Client: How does a binder grip a mostly helical site where greasy side chains lie among acidic ones, when covering a charge means stripping away its water? The target is a DUF3791 domain-containing protein from Clostridia, and the binder is a nanobody.

Target sequence: MINEKEMDFVVYCVENLANYINEDSVKVFDLLDENELIEGYILKFYDILHTQGKVWIVEDLVEQLEKSGCDEYVSK

Starting nanobody: QVQLVESGGGLVQAGGSLRLSCAASGFINGLYINWWYRQAPGKEREWVAAILSNHSFIWYADSVKGRFTISRDNAKNTVYLQMNSLKPEDTAVYYCNVRRMSYGGGGRDYWGQGTQVTVSA

Structure prediction before any mutation:
Amino acid sequence: MINEKEMDFVVYCVENLANYINEDSVKVFDLLDENELIEGYILKFYDILHTQGKVWIVEDLVEQLEKSGCDEYVSK
Amino acid sequence: QVQLVESGGGLVQAGGSLRLSCAASGFINGLYINWWYRQAPGKEREWVAAILSNHSFIWYADSVKGRFTISRDNAKNTVYLQMNSLKPEDTAVYYCNVRRMSYGGGGRDYWGQGTQVTVSA
């Protein structure tokens, strides 16, 4: 069961990553979701991830996208 | 700015149904969550359903799961809450909300004025 804090965290991660890579937040959500990073990473590891700072989270998500072969979307 | 207007509340007998609407006016861009909350007299406001603006995720509180359905019509910029099998415990003022998170961690909440739902025994 996803809760309110987890839902807010997903939007927080997407908005901060979108700002970092200068992309539309809906496109960034779709990119993460296509690579199973919304449910399979952000939500799955919520208990650990939500305790980290903003810069750490954004850099970590860029790394996850790179591991998934999405280098062209995250190069900045 | 964004303005939210709820409608569709009223008085209904237990077991009945109502459909709430939340019409948004103004510009809403990007990723955000549309929420339905409710507040009974003397109680804290509680969330009951939510839908992500791209329709990817829908969430329900345990107390309404299986009875309430949230949906969104993007062409009308309107969110709906279909409430079936209503119980007296569902009596409350229902509020729609749009919540966004900005880059700086400060979010904006937009609230409607609420619509009363009363379920008689």

Consultant: In general, a binder has to bury nonpolar surface while leaving each charge either wet or paired. All the structures and binding changes here come from computation, with no measurement behind them. Numbering runs sequentially along each chain rather than by an antibody scheme. The starting nanobody has no reliably predicted position on the target.

Client: Taking that as the baseline, what does N54A+S56G do in the CDR2 loop?

Consultant: Predicted affinity stays about the same. Two small polar side chains are trimmed away, but neither design settles into a dependable pose, so there are no contacts to interpret. The baseline stays.

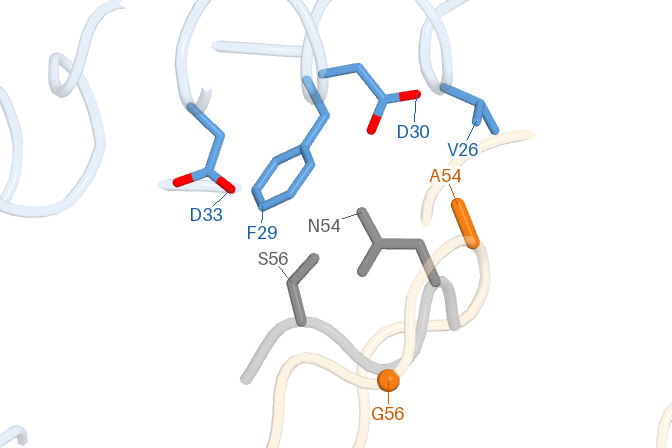
N54A+S56G is shown with old side chains in gray, new ones in orange, and target V26, F29, D30 and D33 in blue. The close-ups each come from a single predicted structure, whose polar contacts are dashed; some don't hold up in repeat predictions, and the text doesn't count them.

Client: What about W35Y in CDR1?

Consultant: It comes out level in the prediction and is not kept. Tyrosine offers a smaller aromatic ring, and the nanobody's placement remains uncertain.

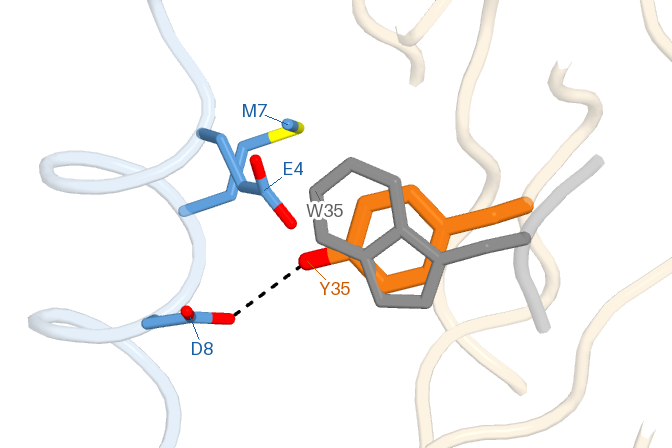
W35Y appears with target E4, M7 and D8.

Client: And G105A in CDR3?

Consultant: Expected binding is essentially unchanged. A methyl group restricts the backbone, but no clear pose emerges, and the starting design remains the baseline.

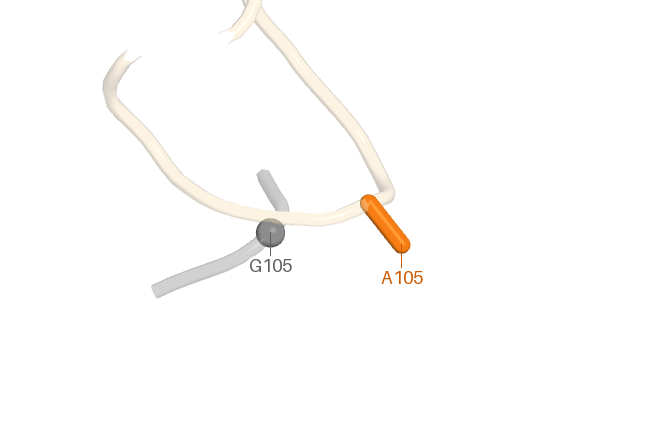
G105A is shown with the old binder laid onto the new pose and no target residue close enough to draw.

Client: How does L31P+I33F fare in CDR1?

Consultant: Predicted affinity falls, so both substitutions are dropped. Proline constrains the loop and phenylalanine adds bulk, but without a trustworthy pose the loss cannot be traced to either.

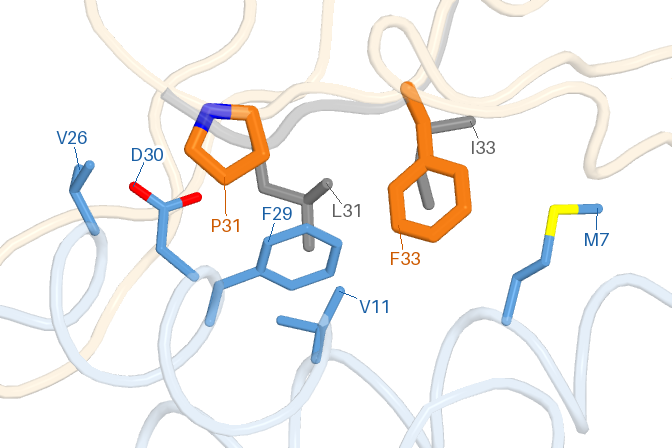
L31P+I33F is shown near target M7, V11, V26, F29 and D30, with the old binder laid onto the new pose.

Client: What happens with M101V+G107K in CDR3?

Consultant: This variant is expected to be a stronger binder and becomes the baseline. A well-defined pose appears, with binder V101 against target V11 and Y12, and binder K107 forming a salt bridge to target D8. A compact hydrophobic group beside a complementary charge plausibly suits this mixed surface, though the substitutions arrive together and neither can take the credit alone.

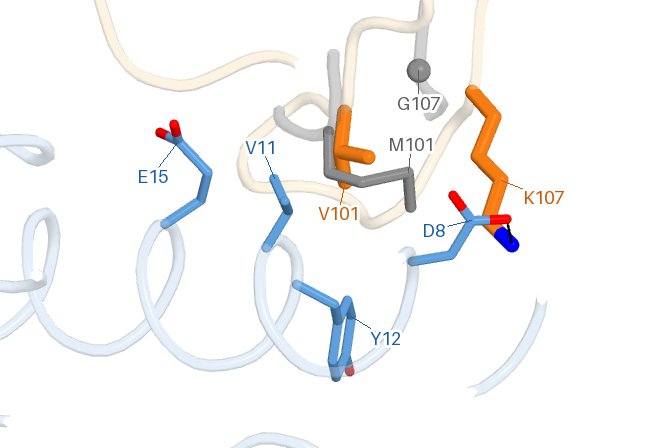
M101V+G107K is drawn with target D8, V11, Y12 and E15.

Client: On that baseline, what does L52V+Y103A do?

Consultant: Predicted affinity rises, and both are carried forward. In CDR2, valine keeps leucine's contact with target F29. In CDR3, the tyrosine lies against target E15 and N19, whereas alanine meets E15 and N16 and makes a backbone hydrogen bond to N16. Binder V101 also gains contact with target D8. The smaller side chains may let the loops seat more closely.

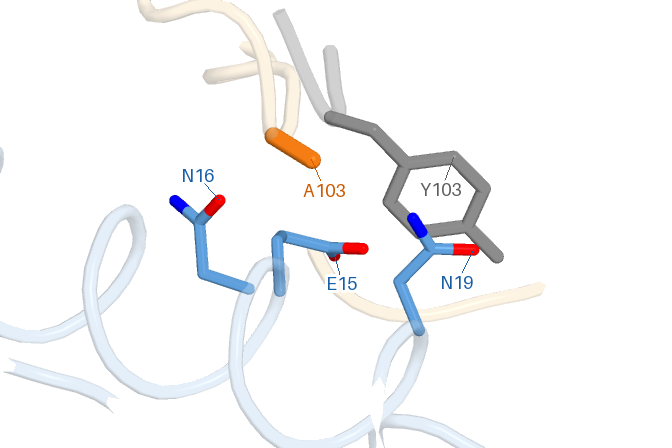
Y103A is shown beside target E15, N16 and N19.

Client: How about F57M in CDR2?

Consultant: The prediction is about even, so phenylalanine stays. Its ring touches target F29, D33, I38, E39 and L43, while methionine keeps only F29, I38 and E39. Losing the others at no evident cost suggests that the ring's reach contributes little overall.

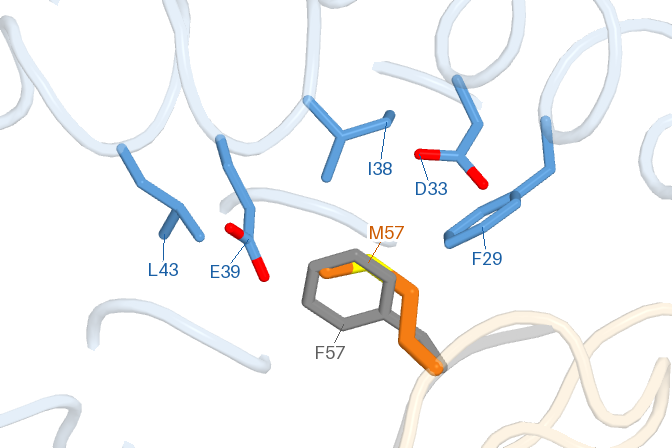
F57M appears among target F29, D33, I38, E39 and L43.

Client: What does R99Q do in CDR3?

Consultant: It comes out behind in the prediction and is discarded. Arginine forms salt bridges with target E4 and D8, and with neutral glutamine the pose becomes uncertain. Positive charge probably helps the binder sit over these acids.

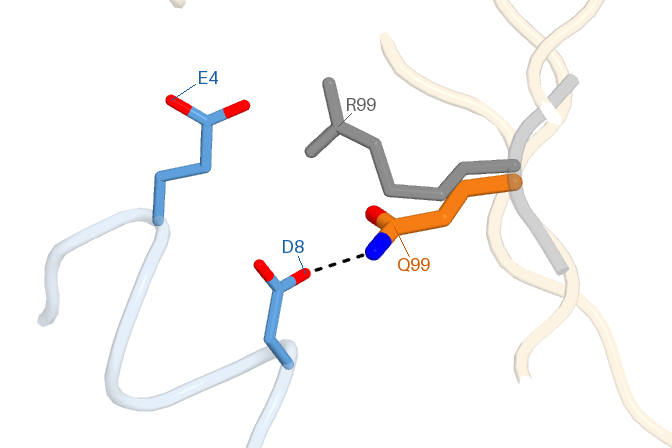
R99Q is drawn with target E4 and D8.

Client: And G30I+A103E, in CDR1 and CDR3?

Consultant: Predicted affinity falls, and the baseline holds. Binder position 30 only grazes target V26 either way. The glutamate keeps alanine's contacts with target E15 and N16 and adds a hydrogen bond to N19, so the contacts alone do not explain the loss. Repulsion from target E15 is one possibility, and losing glycine's flexibility is another.

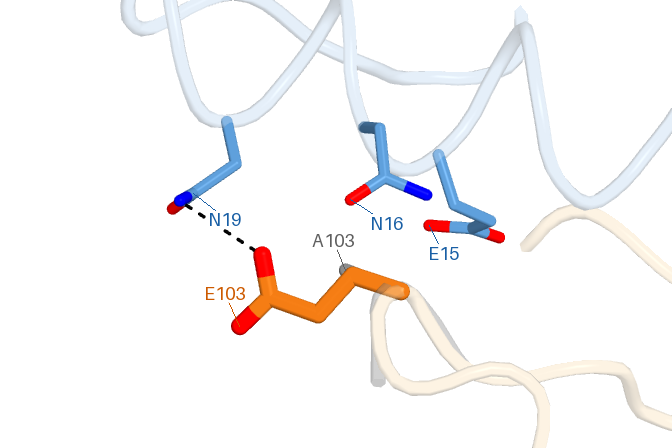
A103E is shown with target E15, N16 and N19.

Client: What comes of W59Y+G105L?

Consultant: A weaker binder is expected, so neither is kept. In the baseline, W59 of CDR2 rests on target I2 and M7, while G105 of CDR3 brushes target Y12. The variant has no dependable placement. Tyrosine may cover the nonpolar patch less well, or leucine may disturb CDR3.

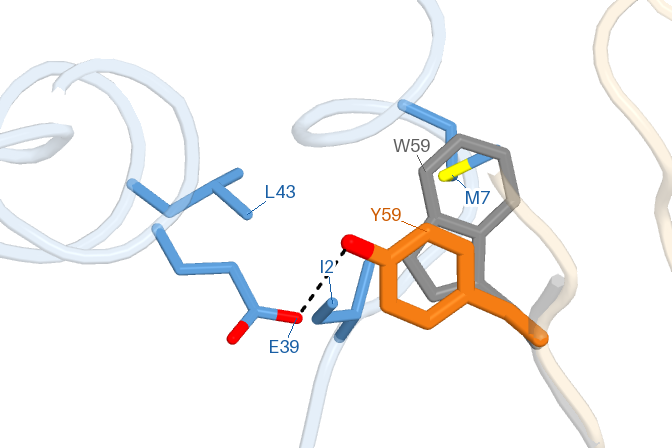
W59Y appears with target I2, M7, E39 and L43.

Client: What about I33R in CDR1?

Consultant: Predicted affinity falls sharply, and isoleucine stays. It sits against target M7 and V11, and with arginine the pose is no longer well defined. Although target E4 and D8 are nearby, this particular spot is hydrophobic and probably accommodates a long, charged side chain poorly.

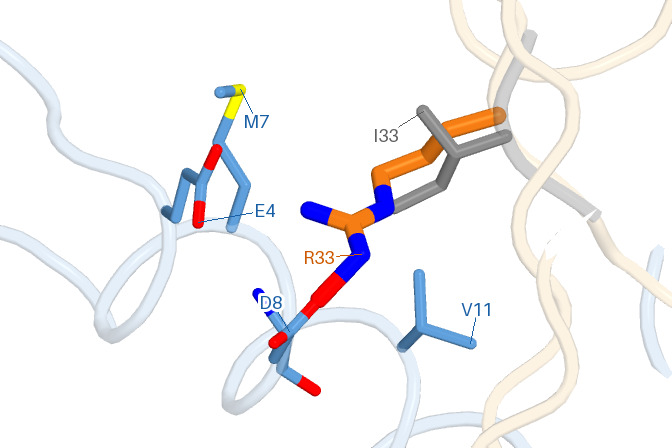
I33R is drawn near target E4, M7, D8 and V11.

Client: How does S56D+G105K compare?

Consultant: It trails the baseline in the prediction and is dropped. Binder S56 in CDR2 lies against target F29 beforehand, but the variant cannot be placed reliably. Aspartate might be repelled by target D30 and D33, while lysine replaces the CDR3 glycine beside target Y12. Either could be responsible.

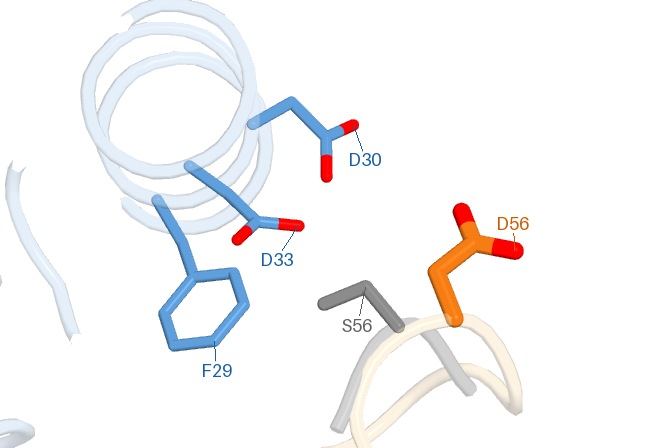
S56D is shown with target F29, D30 and D33.

Client: What does N54A do by itself?

Consultant: It comes out ahead in the prediction and joins the baseline. Asparagine contacts target V26 and hydrogen-bonds to target D30, whereas alanine only skims V26. Binder S56 also loses its contact with target F29, and binder R99 its salt bridge to target D8. These losses do not explain a gain, though alanine may cost less to remove from water. The earlier tie for N54A+S56G involves another substitution and a binder with no settled pose, so context appears to matter.

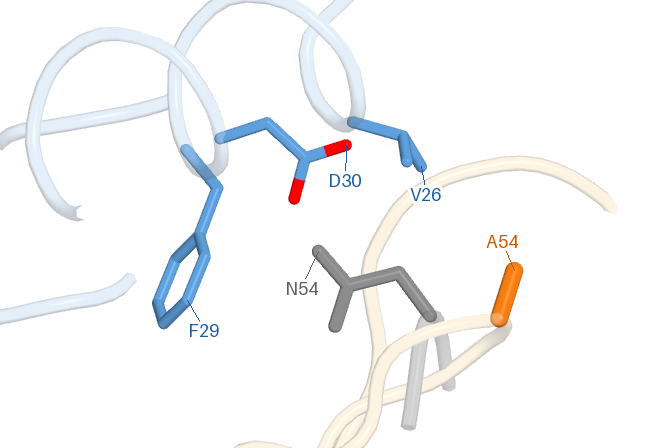
N54A appears beside target V26, F29 and D30.

Client: And I33V in CDR1?

Consultant: Predicted affinity rises, so valine is carried forward. Isoleucine presses on target M7 and V11, while valine only just reaches V11, and binder F57 gains contact with target I2. Removing a carbon while staying hydrophobic may let the surrounding interface settle better.

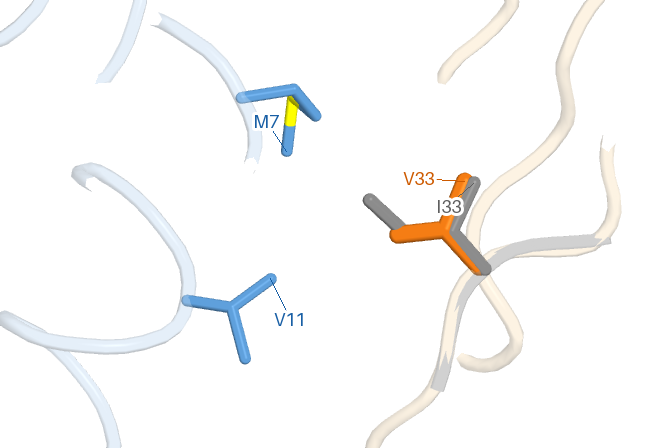
I33V is drawn with target M7 and V11.

Client: What happens with F57G in CDR2?

Consultant: This is expected to be a stronger binder, and it becomes the baseline. The ring's packing against target I2, M7, F29, I38 and E39 gives way to glancing contact with F29 and D33. Elsewhere, binder L31 gains target V26, binder V33 gains target M7, and binder S56 hydrogen-bonds to target D33. Since methionine makes no predicted difference here, the benefit may require removing the side chain altogether or gaining glycine's backbone freedom.

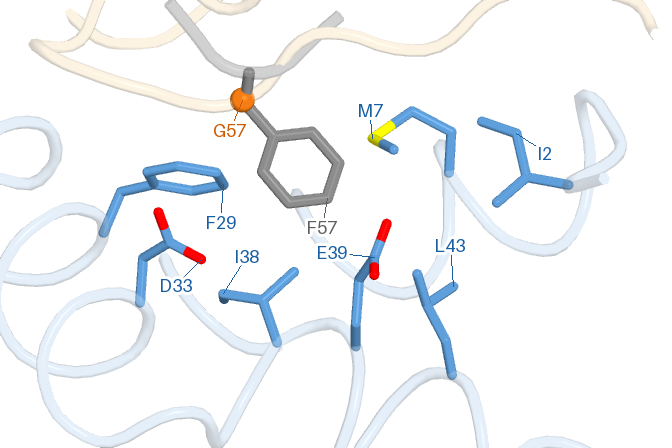
F57G is shown among target I2, M7, F29, D33, I38, E39 and L43.

Client: How does V33D fare?

Consultant: It comes out far behind in the prediction, and valine stays. Aspartate still touches target M7, and binder R99 regains its salt bridge to target D8, while binder L31 loses target S25. The likely cost is burying a carboxylate against nonpolar surface near an acid. Together with I33R, this suggests that neither charge suits the position.

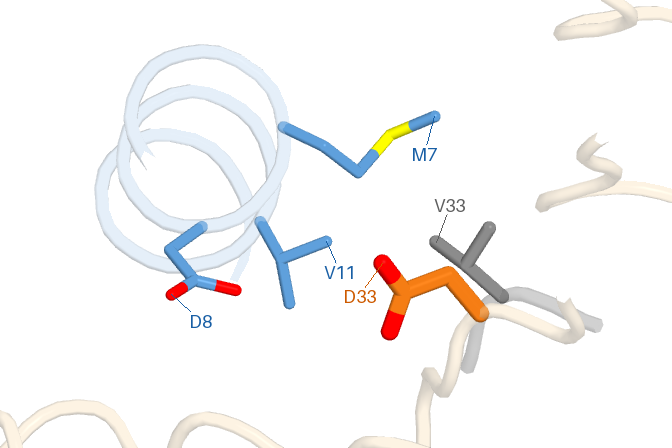
V33D appears with target M7, D8 and V11.

Client: What about G30A+G105S, in CDR1 and CDR3?

Consultant: Predicted affinity falls steeply, so both glycines remain. Alanine adds only a faint touch on target S25 to that on V26, and serine loses glycine's light contact with target Y12. Binder A103 loses its packing and backbone hydrogen bond to target N16, and binder K107 no longer packs against target D8. That pattern suggests a displaced CDR3, though either substitution could contribute.

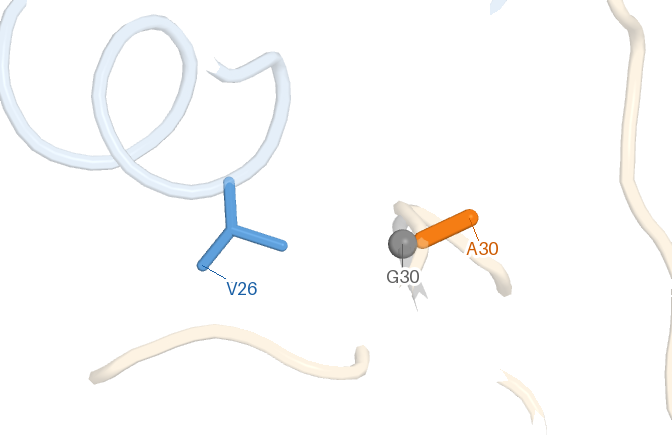
G30A is drawn beside target V26.

Client: And G105A alone on the present baseline?

Consultant: It is expected to be a weaker binder and is not kept. Alanine has no lasting target contact, and binder A103 again loses its hold on target N16. Binder L31 trades packing on target S25 for a backbone hydrogen bond, and binder R99 gains a salt bridge to target E4, evidently without compensating. Glycine probably permits a loop shape that seats A103. The same substitution is neutral in the starting design, perhaps because there is no settled interface to disturb.

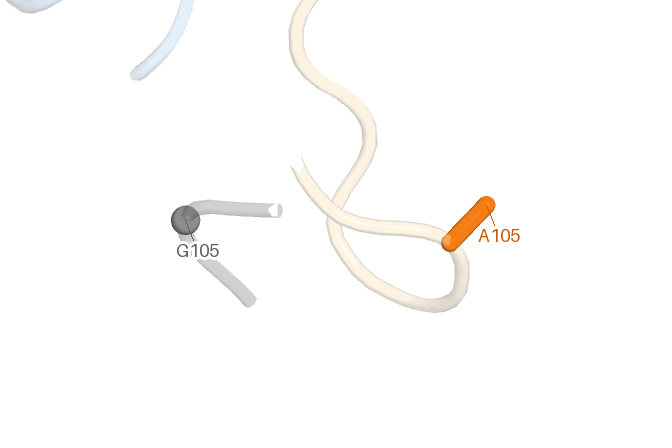
G105A is shown with the old binder overlaid on the new pose and no target residue within drawing range.

Client: What does A54V do in CDR2?

Consultant: Predicted affinity falls by a wide margin, and alanine stays. In this baseline it nestles against target F29, whereas valine finds no stable contact. The backbone hydrogen bond between binder H55 and target D30 disappears, with binder S56 bonding to D30 instead. Binder L31 loses target S25 and gains a backbone hydrogen bond to target E15. The branched side chain seems too bulky and may shift the loops.

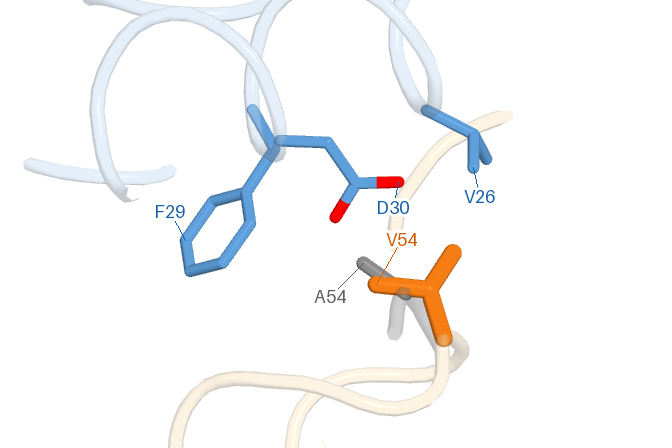
A54V appears with target V26, F29 and D30.

Client: Which design is best overall?

Consultant: The one carrying I33V+L52V+N54A+F57G+M101V+Y103A+G107K. It comes out far ahead of the start in the prediction, with a confidently modelled interface.

Final nanobody: QVQLVESGGGLVQAGGSLRLSCAASGFINGLYVNWWYRQAPGKEREWVAAIVSAHSGIWYADSVKGRFTISRDNAKNTVYLQMNSLKPEDTAVYYCNVRRVSAGGGKRDYWGQGTQVTVSA

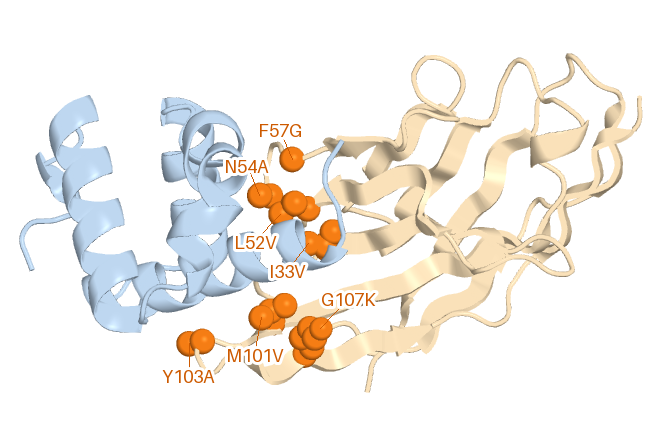
The whole final complex is shown with the target in pale blue, the binder in pale orange, and side chains that differ from the start as orange spheres.

Client: So what does this target want from a binder?

Consultant: The predictions favor hydrophobic cover for its nonpolar patches. Binder L31 lies across target V11, V14, S25, V26 and F29, and binder W59 spans target I2, M7, I38 and L43 while hydrogen-bonding to E39. Binder W35 and framework Y37, W47 and D62 meet the target's N-terminal stretch. Compact side chains fill in, with binder V33 on target M7, binder V52 and A54 on target F29, and binder V101 on target V11 and Y12.

For the polar groups, they favor matched partners: binder K107 with target D8, binder Y37 with target E4, binder H55 and S56 with target D30 and D33, and a backbone hydrogen bond between binder A103 and target N16. Arginine is preferred to glutamine at binder position 99, although its salt bridges do not persist in the final model. Many of these roles rest on modelled contacts or paired substitutions alone.

The single substitutions give the clearest guidance. On the binder, the predictions favor valine at 33, alanine at 54 and glycine at 57 and 105. They disfavor either charge at 33, branching at 54 and even a methyl group at 105 once CDR3 is seated.